The binder covers a surface with two parts on its target, a YlxR domain-containing protein from Hyphomicrobiales. One is a largely helical patch rich in small and nonpolar residues, and the other is a region of strands and loops that presents prolines, a leucine and a lysine.

Target sequence: MEFACHVTGKTLPADEMLRFCVSPAGELTPDIGNKLPGAHIWVSARKPCVAALQNGPDWRVPEDLPCQVAGLLGARARNMLGLARAAGKIVLGFAKVDAALSGGRAAMLVSAYDGARDGRAKLARKAQAAGVPIMEFFSAEELGLAMGRQDVIHSAVIEAHWAVKIDAATRRWQVYIGTTPDVQTEWTEVRKR

The starting design, a 63-residue helical minibinder: SQREQYQEELKINREEFEEEEKEILDLIEKGGGLLRKVLKNILPDKRAEFKLFASLYNYLIKQ

The two are predicted to dock like this:
Amino acid sequence: MEFACHVTGKTLPADEMLRFCVSPAGELTPDIGNKLPGAHIWVSARKPCVAALQNGPDWRVPEDLPCQVAGLLGARARNMLGLARAAGKIVLGFAKVDAALSGGRAAMLVSAYDGARDGRAKLARKAQAAGVPIMEFFSAEELGLAMGRQDVIHSAVIEAHWAVKIDAATRRWQVYIGTTPDVQTEWTEVRKR
Amino acid sequence: SQREQYQEELKINREEFEEEEKEILDLIEKGGGLLRKVLKNILPDKRAEFKLFASLYNYLIKQ
């Protein structure tokens, strides 16, 4: 499904877009779940495009809307990790992650970008050899908070359904804030194999 | 009618939200201390999303 971007006029797939609803008071509200009723617009899922809405003539826009959207997307990604952990679909720690990769049970390797290089490199090589996608968009503190631990360096999602959801939510967030396009491209190419 | 369609959509989505809320609450009851804290932080976000959803539907229904 494709929609025209209100800012650029370009038609893009829905998964590259963000939906905004116009409230009865005329205020623009982000609709991250694509489910709010009423009048709405579609905008390219990038922070500068959302910032451009502040110049629109037809609605009122919160001054911090681009930051609100970044926060909502980040929270969605983090909460997805927490739900997967609570459902028993994430294993933590070097030894358990290594075993999950060796046993063919890992659907995604999730590593803290600020973890020790040697441990990350060992598990990454094993994941690459097994065709398991790798995500390194969170710090050890962020993964710890998401999973109910103090600092998490190594984790693995052990169910493909959860891996797909986590990847989609995290990619949307990272593309929106524009932080790691080369890294994200590399991980996407490995995953497609 | 449009009003009846909005009422039905709100009803369906309320039931879906209540089912999801129950699942999260069950996981909170069963979970260990640190995971319980994570889930308790997720639940307000889910509730706020539904509250916004319902307020917009209620506005449209009353028009």

The binder's second helix runs across both parts, meeting target residues N79 to A86 and A146 to R149 at the helical patch, and P24, K35, L36 and P37 in the loops. All structures and outcomes here are computed, by comparing predicted complexes, and none is measured. Each mutant is made from the best design so far, the baseline, and judged against it.

## L39E

Let's talk about L39E, which replaces a binder leucine resting on target A86. It is predicted to hurt binding badly, and the baseline stands. The mutant has no reliable placement on the target, probably because a carboxylate pays heavily to shed its water against an alanine methyl group.

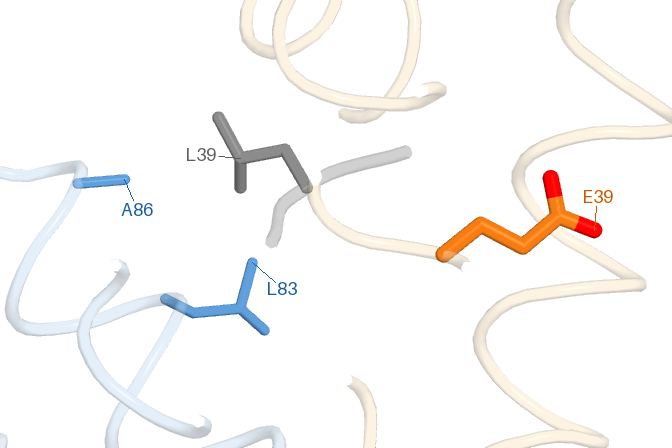
L39E laid onto the earlier design's pose, with the old side chain gray, the new one orange and target L83 and A86 blue. Only one of the repeated predictions is pictured each time, with dashes for its possible hydrogen bonds; the text counts only contacts that most of the models share.

## D45Q

D45Q changes a binder aspartate that hydrogen bonds to target N79. With this mutation, the binder is predicted to grip the target far better, and the mutant becomes the baseline. Glutamine keeps the hydrogen bond, while binder L27 gains contact with target A86 and binder I42 loses target G82. The longer, neutral side chain may let the helices settle more comfortably while still reaching N79.

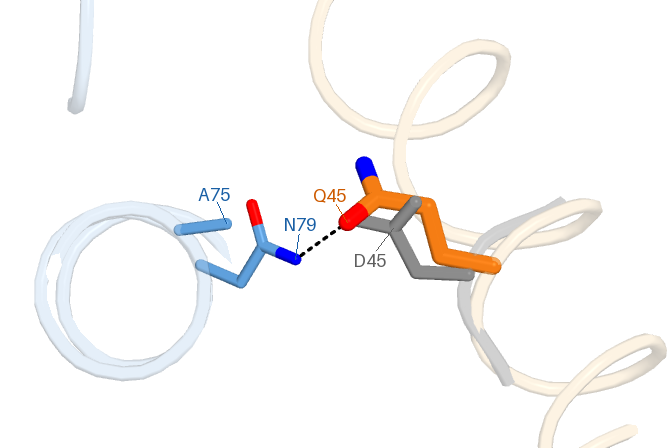
D45Q with target A75 and N79.

## L34Y

Binder L34 lies against target G148 and R149. L34Y on this target: a probable large impairment, so the leucine stays. Tyrosine still touches G148 but loses R149, which suggests that a long, flat ring fits this loop less well than leucine does.

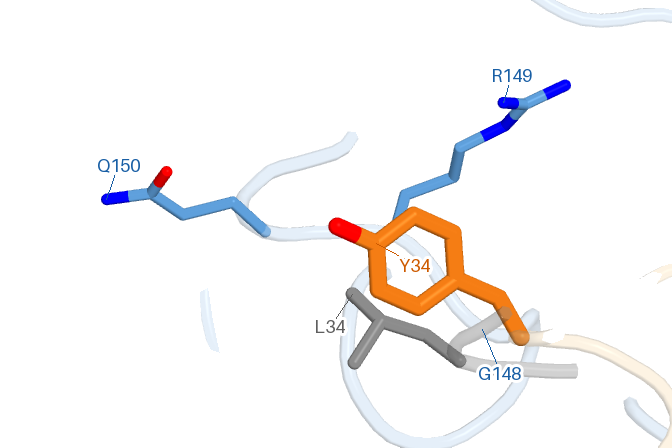
L34Y beside target G148, R149 and Q150.

## I42T

Binder I42 sits on target N79 and L83. If I42T were made, binding would probably be severely compromised, and it is not kept. No dependable bound arrangement emerges. Threonine preserves the branching near the backbone, so the likely trouble is lost nonpolar surface and a polar group beside L83.

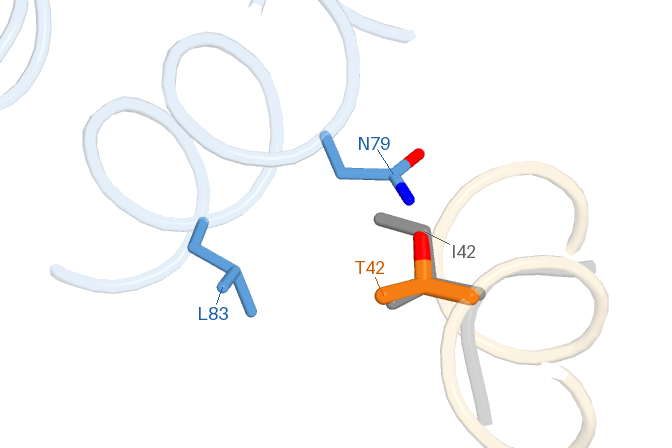
I42T with target N79 and L83.

## I42H

I42H puts histidine in place of the same isoleucine over target N79 and L83. Relative to the baseline, it sharply lowers predicted affinity and is set aside. Again the binder's placement is uncertain. Histidine has bulk but is flat and polar, so size alone seems unable to replace aliphatic packing.

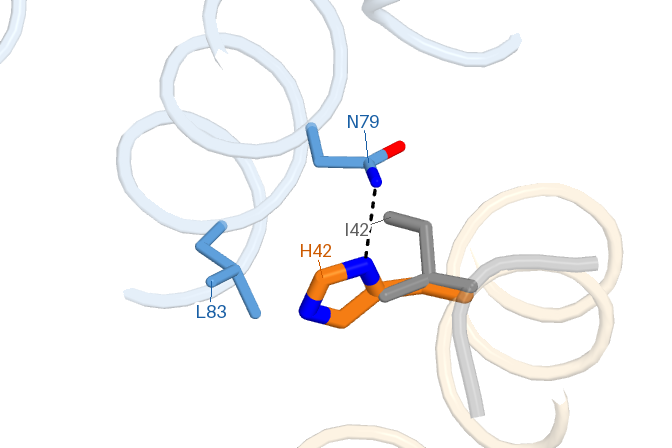
I42H with target N79 and L83.

## V38A

Consider V38A, which trims a binder valine in contact with target A146. It is predicted to hurt binding, and valine is retained. Alanine only grazes target L145, A146, M147 and G148. Elsewhere, binder L27 picks up target A87, binder L35 picks up target M147, and binder L39 trades target A86 for G82. These adjustments apparently fail to make up for the missing methyl groups.

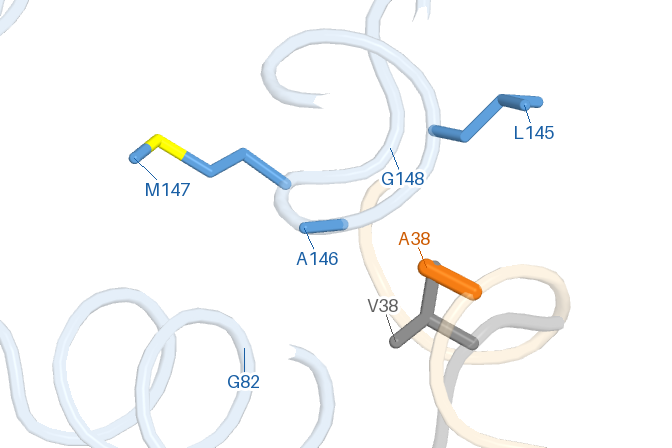
V38A among target G82, L145, A146, M147 and G148.

## L56K

Binder L56 nestles among target P24, L36 and P37. With L56K, the modelled grip is far worse, leaving the baseline unchanged. Lysine holds on to P37 alone. Its charged tip is probably a poor match for a site lined by proline rings and a leucine.

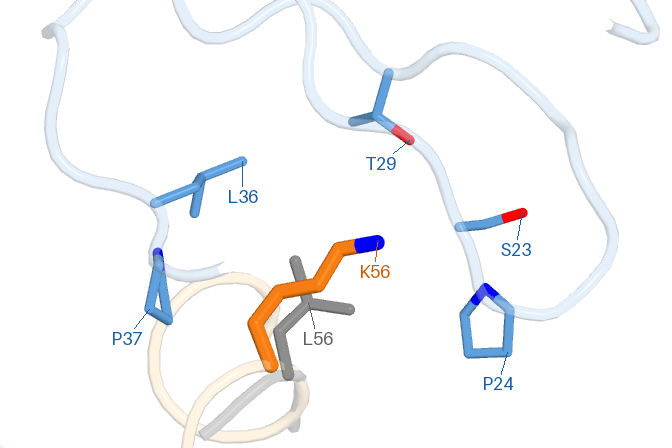
L56K with target S23, P24, T29, L36 and P37.

## N13T

N13, on the binder's first helix, hydrogen bonds to target K35. The prediction for N13T: a probable wash, so the baseline keeps asparagine. Threonine makes no consistent contact with the target. The lost bond seems to be worth little, as is common when a flexible lysine can turn to water instead.

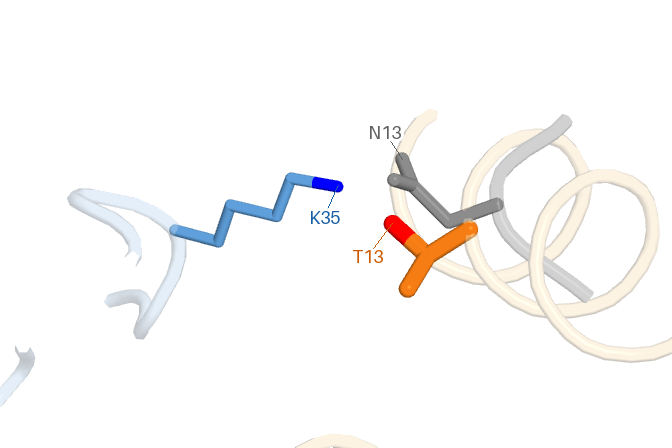
N13T near target K35.

## L35P

Binder L35 leans on target R85 and A86. Were L35P made, binding would be expected to suffer greatly, and the mutation is dropped. The mutant finds no convincing position on the target. Proline has less packing surface and no backbone amide hydrogen, so it may disturb the second helix as well as the contact.

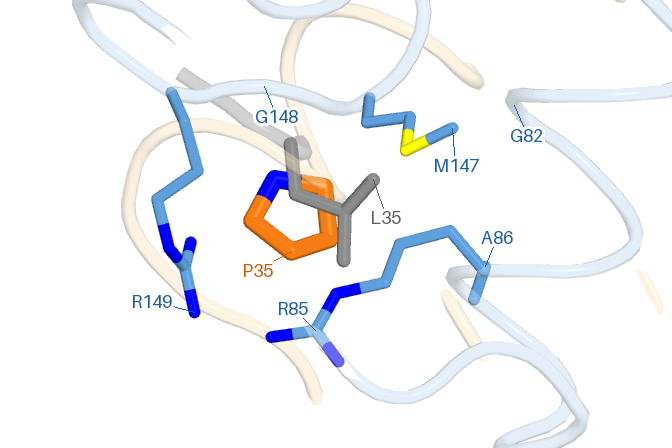
L35P laid onto the earlier design's pose, with target G82, R85, A86, M147, G148 and R149.

## Y59M

Y59M replaces a binder tyrosine lying against target P24. Predicted affinity stays near the baseline, and the mutation is not carried forward. Methionine also touches P24, and binder L56 adds a contact with target S23. A flexible nonpolar chain appears to cover this proline about as well as a ring.

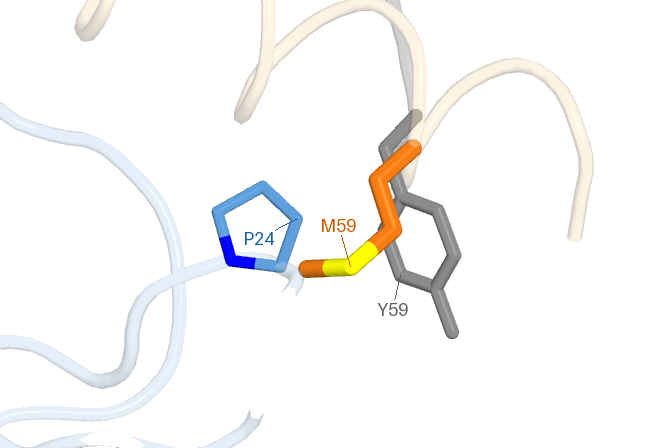
Y59M beside target P24.

## I42E

Now take I42E, which puts a negative charge where the binder's isoleucine meets target N79 and L83. It is predicted to damage binding severely, so isoleucine remains. The complex cannot be modelled with confidence. Threonine, histidine and glutamate differ in shape but all add polarity, pointing to a need for nonpolar packing against L83.

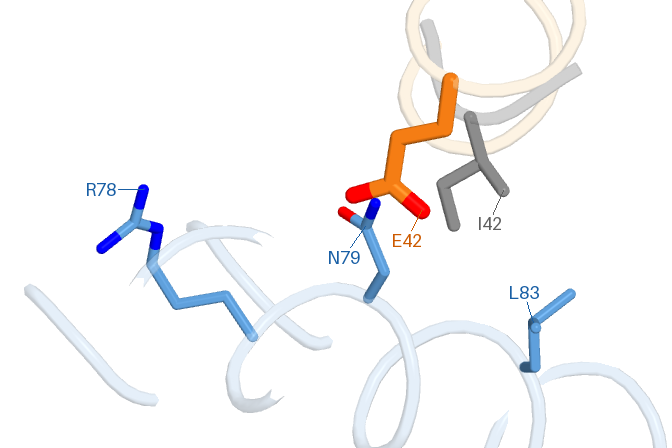
I42E laid onto the earlier design's pose, with target R78, N79 and L83.

## L52K

Binder L52 makes a leucine-to-leucine contact with target L36. With L52K, the binder is expected to hold the target far more weakly, and the baseline stays. Lysine lies against target T29 instead. Giving up a hydrophobic pairing and bringing a charge into the interface probably both cost something.

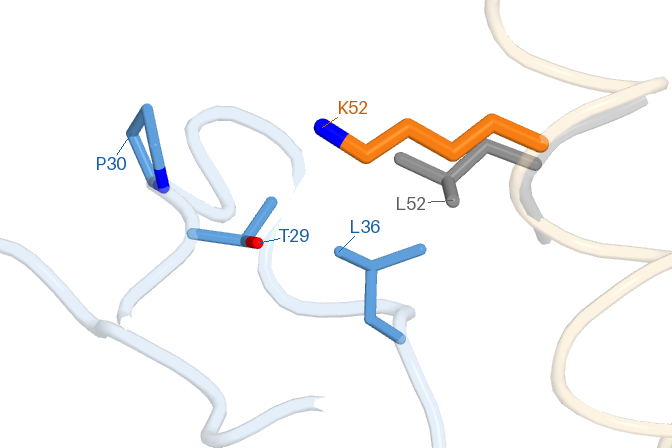
L52K with target T29, P30 and L36.

## L34I

L34I swaps the binder leucine on target G148 and R149 for its isomer. The computed verdict: a probable large impairment, and the mutant is discarded. It has no trustworthy bound pose, so contacts cannot explain the loss. Since tyrosine also fares badly, I infer that shape matters here, down to where the side chain branches.

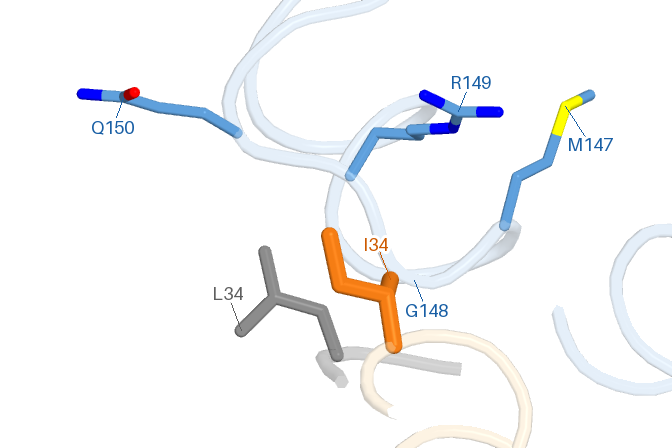
L34I beside target M147, G148, R149 and Q150.

## L56F

L56F places an aromatic ring where the binder's leucine touches target P24, L36 and P37. If it were made, binding would probably improve, and this mutant becomes the baseline, with D45Q retained. Phenylalanine keeps those partners and also reaches target C21, V22, S23 and T29. Read alongside the lysine mutant, this suggests a hydrophobic site with more room than leucine fills.

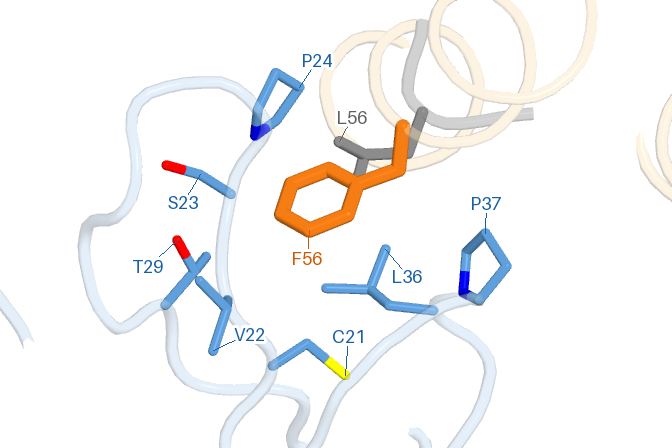
L56F among target C21, V22, S23, P24, T29, L36 and P37.

## L39Y

L39Y enlarges the binder leucine over target A86. Against the baseline, it lowers predicted affinity steeply and is not adopted. Tyrosine touches both L83 and A86 on the target, and binder V38 shifts from target A146 to G82. Binder L27 also loses target A86, and binder L35 loses target R85. The ring probably wedges its neighbours out of place, so this position seems to resist extra bulk as well as glutamate's charge.

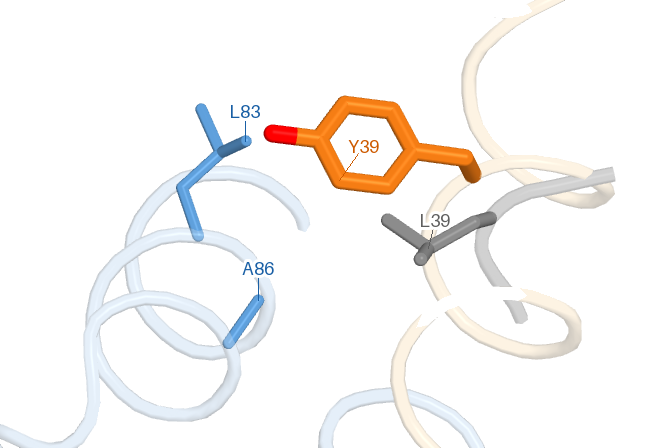
L39Y with target L83 and A86.

## F53I

Let's turn to F53I, at a binder phenylalanine that rests on target K35 and L36. It is predicted to help binding and joins the baseline. Isoleucine keeps both partners, while binder Y6 gains target P37 and binder L52 regains target L36. The smaller side chain may let the binder lie closer to this loop.

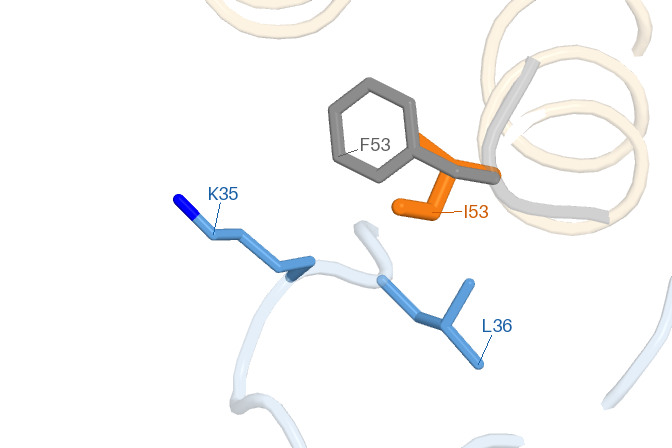
F53I beside target K35 and L36.

## What this target wants

The best design overall carries D45Q, L56F and F53I. It is predicted to bind far better than the starting design, and its interface is modelled with confidence.

Final sequence: SQREQYQEELKINREEFEEEEKEILDLIEKGGGLLRKVLKNILPQKRAEFKLIASFYNYLIKQ

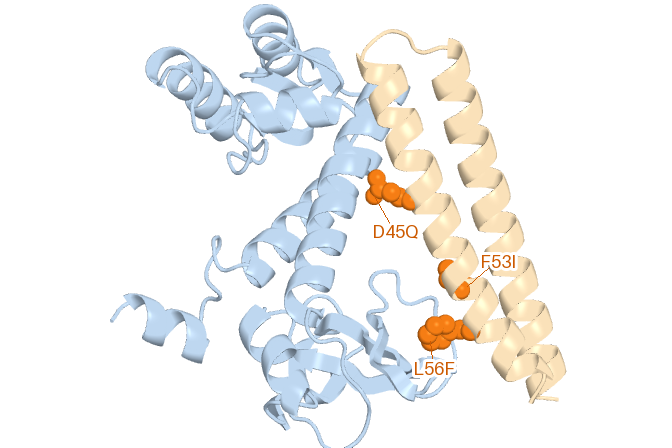
The whole final complex, with the target pale blue, the binder pale orange and the side chains that differ from the start as orange spheres.

At the helical patch, the predictions favor closely fitted aliphatic side chains on the binder: leucine at 34 against target G148 and R149, leucine at 35 against R85 and A86, valine at 38 against A146, leucine at 39 against A86, and isoleucine at 42 against N79 and L83. At binder position 45, they prefer glutamine to aspartate as the hydrogen-bond partner of target N79.

Over the loops, they favor phenylalanine at binder position 56 to fill the site around target P24, L36 and P37, with isoleucine at 53 and leucine at 52 covering target L36. Binder position 59 accepts tyrosine or methionine, and 13 accepts asparagine or threonine. The first helix adds packing from Y6, I24 and L27 and a salt bridge from E16 to target K35, though no mutant tests these.

The predictions argue against charge at binder positions 39, 42, 52 and 56, polar replacements at 42, proline at 35 and trimming 38 to alanine. They also disfavor tyrosine at 34 or 39, and at 34 even a change as modest as leucine to isoleucine.